Student: The target is a Sel1 repeat-containing protein from Brucellaceae.

Target sequence: MVQSQSLLQRDKPATQDRILLELGLKYAIGRDCEIDVVEAHKWLNIAAIRGNQKAARMRNQVAATMSKSELAAALRGARDWMNAH

Starting minibinder: MSLKEKLEKIQEDFFEALDKLKNVSEKDKEKAKKELKGVLEKIGNENLPPKEQRKLIEDYAERVYEKNAEVMSDKDEEIVLLAMLRAILILAQ

Here is the predicted structure of the unmutated complex.
């Protein structure tokens, strides 16, 4: 192939929910950062609320690894972000 | 979970995901399974740092996508992405 897209960047041209999905995935797998499940869940959840079903499924996988306190922090962070924007 | 137990679960989950790929031939599914076994053996035998373990899983998932991109549906790609994410989360536990 002369050119191909990465699996991690296969999504269609940028919408805000796709950008949020990619940010959440970055934190979930630790790409160029430390793994941070709270940040991952927060951004994937915001994308899911905006209608991205892939983000919802990814969010659920991340949530399954999280403590109750981590989940509460992620939910609070998502609410705070959505209320300010 | 011990590393051995994590790798066994990762293999089980990824094989299940590969079997769900609708547009990938059985021959190509078997090649992907053999390659995964090799990757997991490397992780189990070489005492790699966690970041390198995750990179091997990420690179494996990318190779599955690259080798099959022309036939994979959007659903097939999501299946592989979710399997990769699950594997990385298991390793991080």
């Amino acid at each position: 192939m002369v050119q191909s897209q990465s699996l991690l960047q296969r999504d269609k041209p940028a919408t805000q929910d796709r950008i949020l999905l990619e940010l959440g995935l970055k934190y979930a797998i630790g790409r160029d950062c430390e793994i941070d499940v709270v940040e991952a869940h927060k951004w994937l959840n915001i994308a899911a609320i905006r209608g991205n079903q892939k983000a919802a499924r990814m969010r659920n996988q991340v949530a399954a690894t999280m403590s109750k306190s981590e989940l509460a922090a992620a939910l609070r962070g998502a609410r705070d972000w959505m209320n300010a924007h | 979970m011990s590393l051995k137990e994590k790798l066994e679960k990762i293999q089980e989950d990824f094989f299940e995901a590969l079997d769900k790929l609708k547009n990938v031939s059985e021959k190509d599914k078997e090649k992907a399974k053999k390659e995964l076994k090799g990757v997991l053996e490397k992780i189990g035998n070489e005492n790699l740092p966690p970041k390198e373990q995750r990179k091997l899983i990420e690179d494996y998932a990318e190779r599955v996508y690259e080798k099959n991109a022309e036939v994979m549906s959007d659903k097939d790609e999501e299946i592989v992405l979710l399997a990769m994410l699950r594997a990385i989360l298991i390793l991080a536990q």

All structures and binding effects here are computed, and none has been checked by experiment.

What does L81N do? The binder's Leu81, in helix 4, only grazes the target's Leu7, Leu8, Leu25, Lys54 and Met58.

Tutor: The mutant is predicted to bind far worse, and no reliable bound arrangement emerges. Asparagine may be too short and polar to suit these largely hydrophobic neighbours, though such light contacts hardly explain so large a loss. The starting design remains the parent.

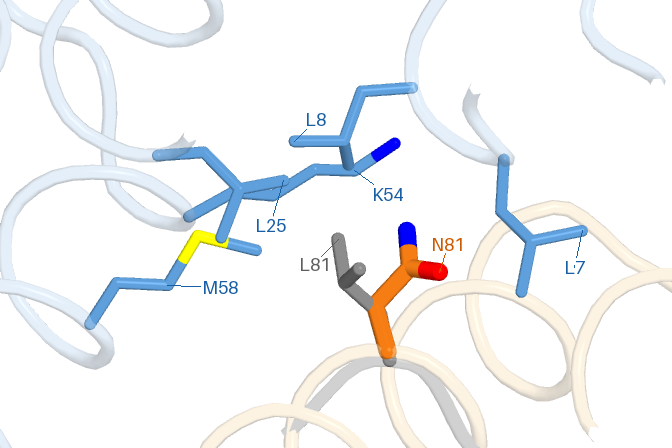
L81N beside target Leu7, Leu8, Leu25, Lys54 and Met58, with the old side chain gray, the new one orange and target residues blue. These views use one predicted model apiece and draw its polar contacts as dashes; some don't hold up in repeat predictions, and the text doesn't count them.

Student: What about A69E+M84L? The binder's Ala69 lies in a loop without lasting target contact, while Met84 in helix 4 rests against the target's Leu8.

Tutor: The modelled interface deteriorates sharply, leaving no trustworthy placement of the binder. Branched leucine might fit less well than flexible methionine, or the added charge might interfere, but their effects cannot be separated. Neither is kept.

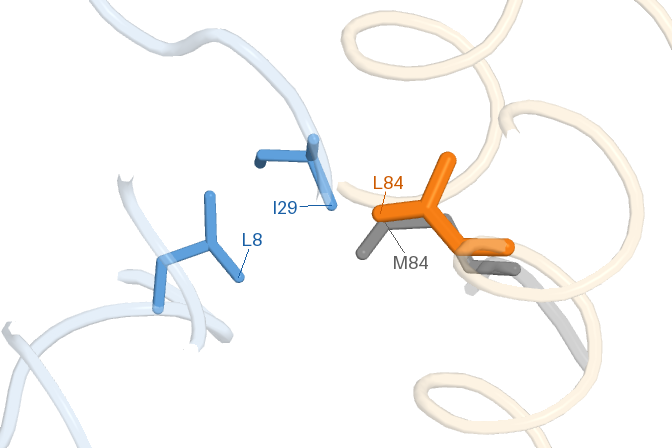
M84L with target Leu8 and Ile29.

Student: In helix 3, the binder's Tyr65 lies against the target's Ser6 and Leu7. How does Y65L fare?

Tutor: It is predicted to bind more weakly. Leucine holds no consistent contact with the target, probably because it lacks the ring's reach and broad surface. Tyrosine stays.

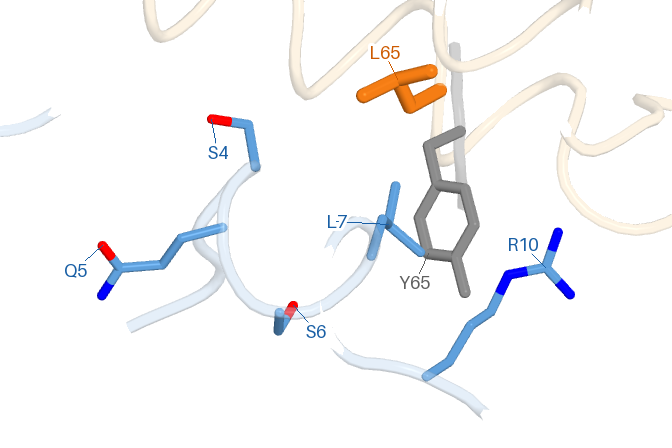
Y65L near target Ser6, Leu7 and their neighbours.

Student: And E78R+Q93T? The binder's Glu78, in helix 4, touches the target's Lys54 and Arg57 and forms a salt bridge with the latter. Gln93, at the binder's tip, just brushes target Thr65.

Tutor: The pair is expected to hurt badly, and the binder has no dependable docked position. Placing arginine beside two positive residues is the likelier cause, although this mutant cannot prove it. The parent is unchanged.

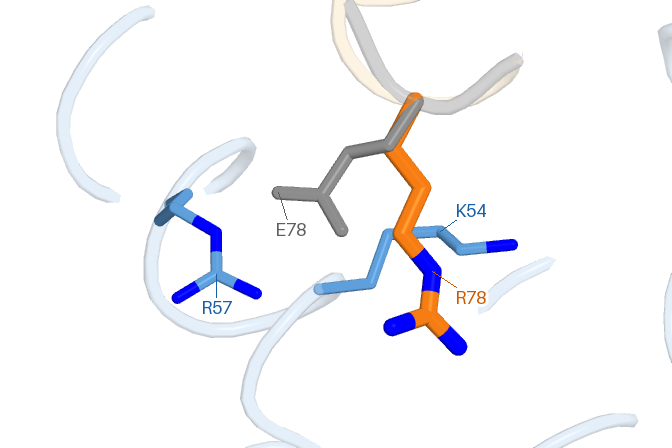
E78R, overlaid on the parent's pose, with target Lys54 and Arg57.

Student: The binder's Glu58, in helix 3, contacts the target's Leu8 and makes a salt bridge to its Arg31. What happens with E58A?

Tutor: The mutant is predicted to bind better and becomes the parent. Alanine has no persistent target contact, so the contacts offer no direct explanation. Perhaps holding a charged group beside hydrophobic Leu8 costs more than the salt bridge returns.

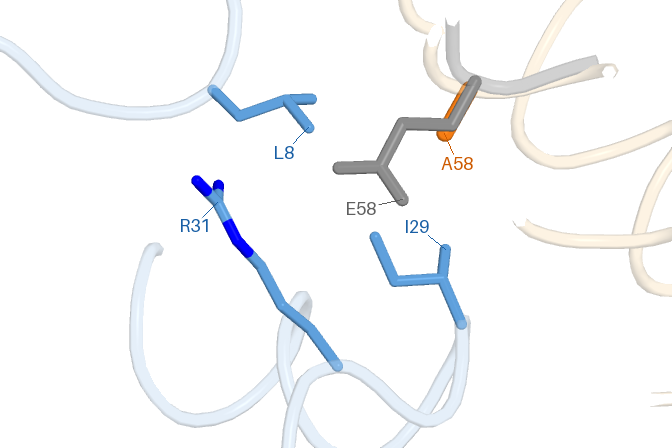
E58A with target Leu8, Ile29 and Arg31.

Student: In this parent, the binder's Arg54 in helix 3 leans on the target's Ile35 and hydrogen-bonds to the backbone of its Ile29. What does R54V do?

Tutor: Predicted binding is much weaker, so arginine is retained. Valine loses both interactions and only skims Ile29. It is presumably too short to bridge the gap to this part of the target.

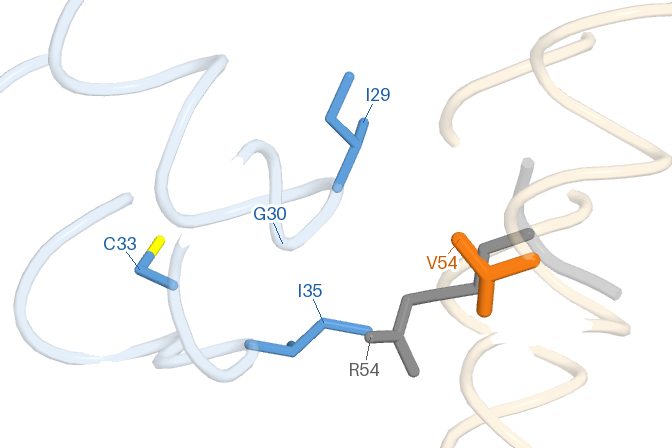
R54V near target Ile29, Gly30, Cys33 and Ile35.

Student: The binder's Leu81 now sits against the target's Leu7. How about L81E?

Tutor: The modelled interface improves, and Glu81 is carried forward. It forms a salt bridge with the target's Lys54. Asparagine fared poorly here in an earlier parent, so polarity alone seems insufficient. Glutamate probably succeeds by offering both a negative charge and the length to reach the lysine.

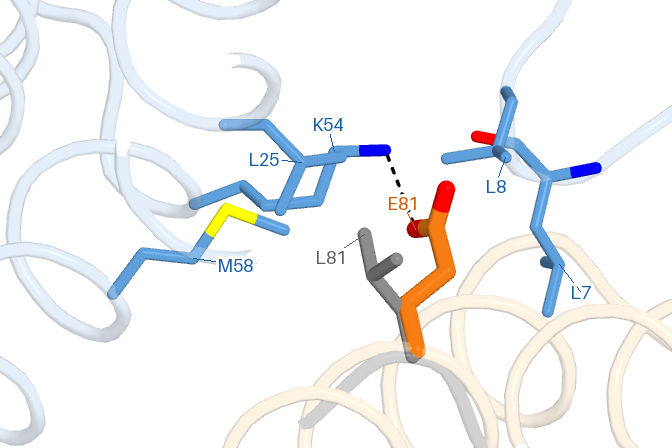
L81E with target Leu7, Leu8, Leu25, Lys54 and Met58.

Student: What comes of R54Y+A69K? The binder's Arg54 still engages target Ile35 and the Ile29 backbone, and its loop residue Ala69 has no regular partner on the target.

Tutor: Together they are expected to help, and both enter the parent. Tyr54 rests on Ile35 without the old hydrogen bond, while Lys69 makes no stable target contact. The binder also shifts: its Met84 gains contact with target Ile29, and its Arg86 loses a backbone hydrogen bond with target Gln61. A ring could cover Ile35 in a way valine cannot, but neither substitution can be credited alone.

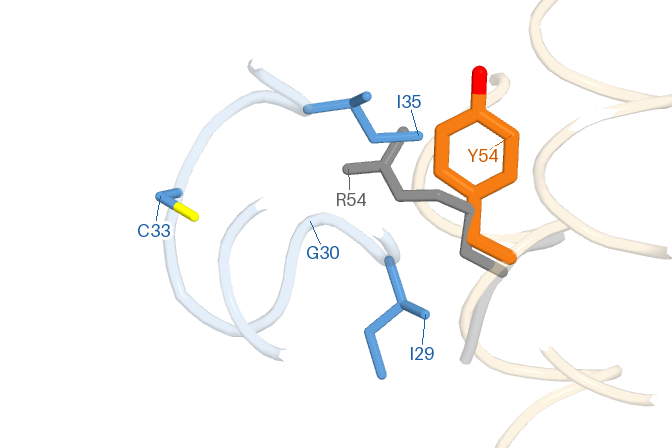
R54Y near target Ile29, Gly30, Cys33 and Ile35.

Student: The binder's Glu78 touches the target's Lys54 and pairs with its Arg57. What is the effect of E78D?

Tutor: It is predicted to bind far more weakly, so glutamate stays. Aspartate actually forms salt bridges with both residues, but the binder moves. Its Glu62 and Tyr65 gain contacts around target Ser6 and Leu7, while its Met84 leaves target Ile29 and its Arg86 leaves target Gln61. The shorter side chain may secure its charge pairs at the expense of the fit elsewhere.

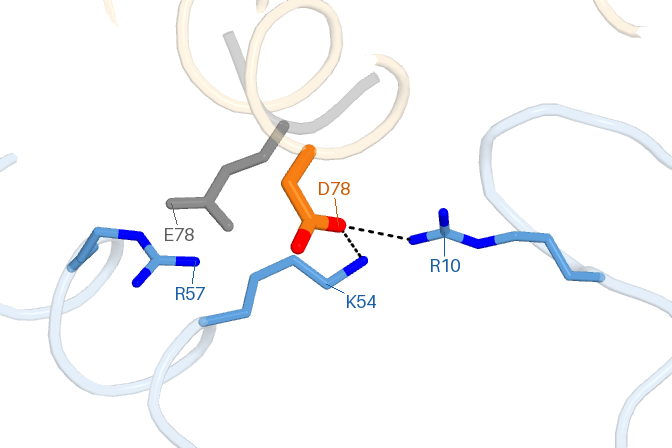
E78D with target Arg10, Lys54 and Arg57.

Student: And E66Q+L82M? The binder's Glu66, in helix 3, scarcely reaches the target's Gln5. Leu82, in helix 4, nestles against target Arg57, Met58 and Gln61.

Tutor: This mutant is predicted to bind more tightly and takes over as parent. Gln66 has no lasting target contact, Met82 keeps leucine's three partners, and the binder's Leu85 loses touch with target Gln61. Flexible methionine may settle better among those long side chains, or removing a charge may matter. The contacts do not decide between them.

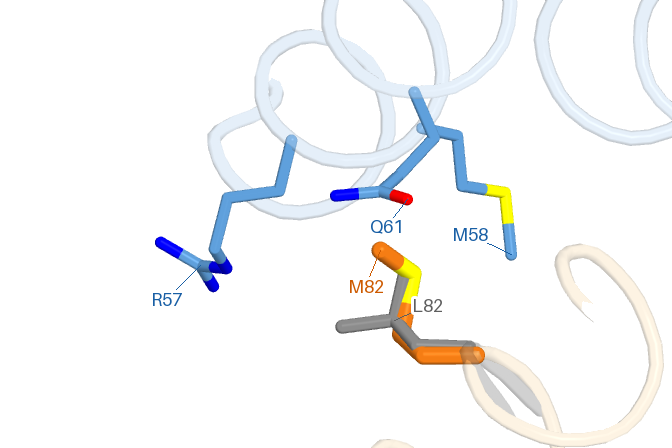
L82M with target Arg57, Met58 and Gln61.

Student: The binder's Leu85, also in helix 4, is in contact with the target's Met58. What does L85W give?

Tutor: A large deterioration of the modelled interface, with no convincing bound structure. The bulky, rigid indole probably cannot fit where helix 4 meets the target's helices. Leucine is kept.

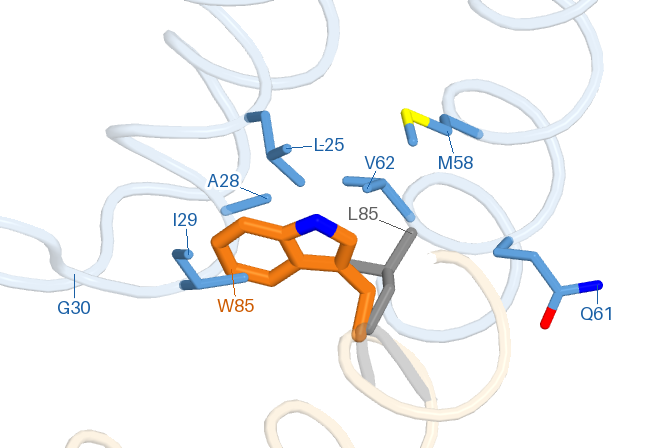
L85W, overlaid on the parent's pose, among target residues including Ala28, Ile29, Met58 and Gln61.

Student: In helix 3, the binder's Lys51 lies against Glu34 in a target loop and forms a salt bridge with it. How does K51R compare?

Tutor: Predicted binding is essentially unchanged, and the parent keeps lysine. Arginine loses the Glu34 pairing and only brushes target Cys33, which suggests that this salt bridge contributes little.

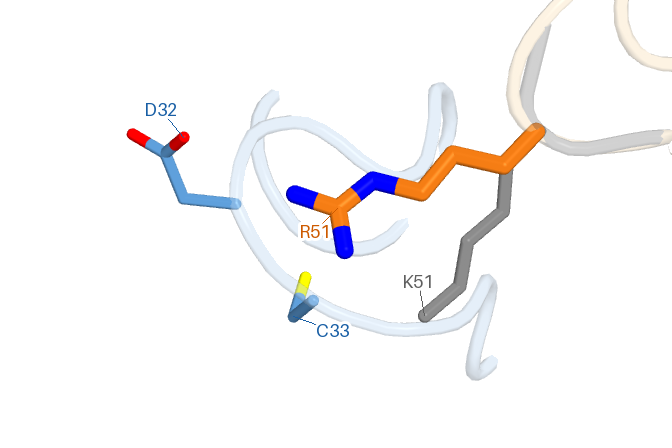
K51R near target Asp32 and Cys33, with the parent overlaid on the mutant's pose.

Student: The binder's Met82 spans the target's Arg57, Met58 and Gln61. What about M82T?

Tutor: It is expected to hurt considerably and is not adopted. Threonine keeps only Gln61, adding a backbone hydrogen bond. The binder's Leu85 picks up target Ala28 and Gln61, while its Arg86 loses Gln61. Those gains apparently cannot replace a longer hydrophobic side chain lying across Arg57 and Met58.

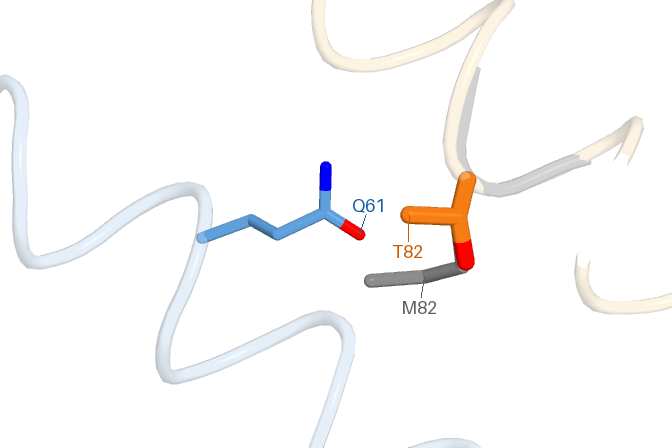
M82T beside target Gln61, with the parent overlaid on the mutant's pose.

Student: What happens with K51Y+Y54I? The binder's Lys51 pairs with the target's Glu34, and its Tyr54 rests on the target's Ile35.

Tutor: The mutant is predicted to bind much worse, and its position on the target is uncertain. Isoleucine is beta-branched and fairly short, like the valine tried earlier, so it may also lack reach. Tyr51 removes a positive charge and adds bulk, however, and could share the blame. Both are dropped.

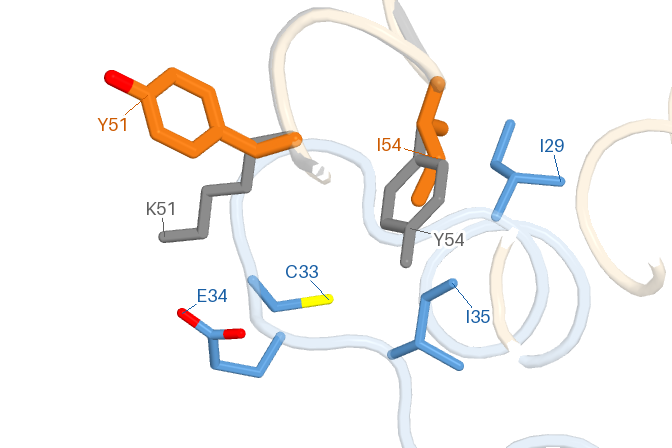
K51Y+Y54I, overlaid on the parent's pose, with target Ile29, Cys33, Glu34 and Ile35.

Student: How does M82E turn out, given the binder's Met82 lies across target Arg57, Met58 and Gln61?

Tutor: The modelled interface deteriorates greatly, so methionine remains. Glutamate forms a salt bridge with Arg57, touches Met58 and makes a backbone hydrogen bond with Gln61. The binder's Leu85 and Arg86 change contacts just as they do with threonine. Taken together, the two mutants suggest that hydrophobic coverage is worth more here than polar bonds.

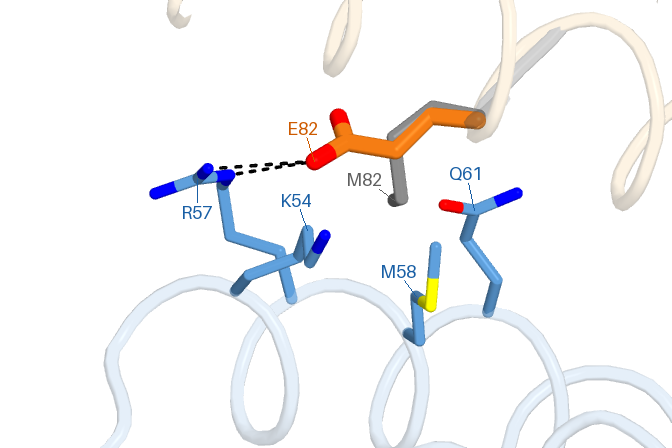
M82E with target Lys54, Arg57, Met58 and Gln61, the parent overlaid on the mutant's pose.

Student: What does E78R do alone? The binder's Glu78 still contacts target Lys54 and has its salt bridge to target Arg57.

Tutor: It is predicted to bind far worse, again without a credible bound arrangement, and is set aside. The charge reversal thus needs no help from Q93T to disrupt the model, most likely through repulsion from Lys54 and Arg57.

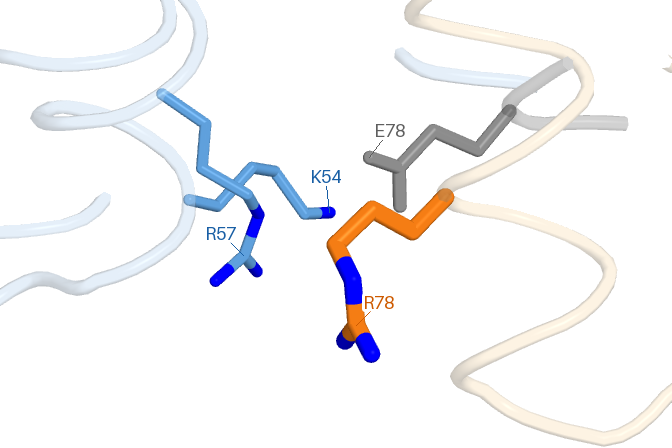
E78R with target Lys54 and Arg57.

Student: Which design comes out best overall?

Tutor: The one carrying R54Y+E58A+E66Q+A69K+L81E+L82M. It is predicted to bind far better than the starting design, and its interface is modelled with confidence.

Final sequence: MSLKEKLEKIQEDFFEALDKLKNVSEKDKEKAKKELKGVLEKIGNENLPPKEQYKLIADYAERVYQKNKEVMSDKDEEIVEMAMLRAILILAQ

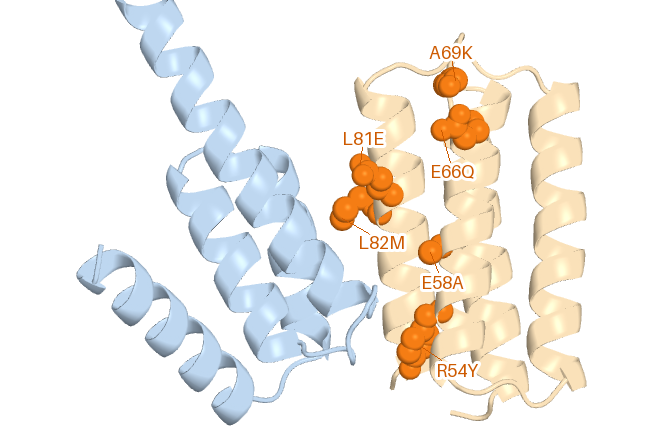
The final complex, with the target pale blue, the binder pale orange and side chains that differ from the start as orange spheres.

Student: So what does this target want from a binder?

Tutor: The predictions favor an interface carried mainly by helix 4, with acidic residues at one end and hydrophobic ones beyond them. Glutamates at binder positions 78 and 81 pair with the target's Arg57 and Lys54, respectively. Position 82 suits methionine or leucine, covering target Arg57, Met58 and Gln61, and position 85 suits a moderately sized hydrophobic residue against target Met58.

The binder's Met84 and Ile88 meet target Ile29, its Arg86 meets Gln61, and its Leu89 meets Gln61, Val62 and Thr65, though none of these four is varied alone. In helix 3, the models favor a far-reaching side chain such as tyrosine at 54, against target Ile35, and alanine over glutamate at 58. Lysine and arginine serve about equally at 51.

They disfavor arginine or the shorter aspartate at 78, asparagine at 81, threonine or glutamate at 82, tryptophan at 85, short branched residues at 54 and, in the starting design, leucine at 65. An added salt bridge appears worthwhile only when it leaves the surrounding fit intact.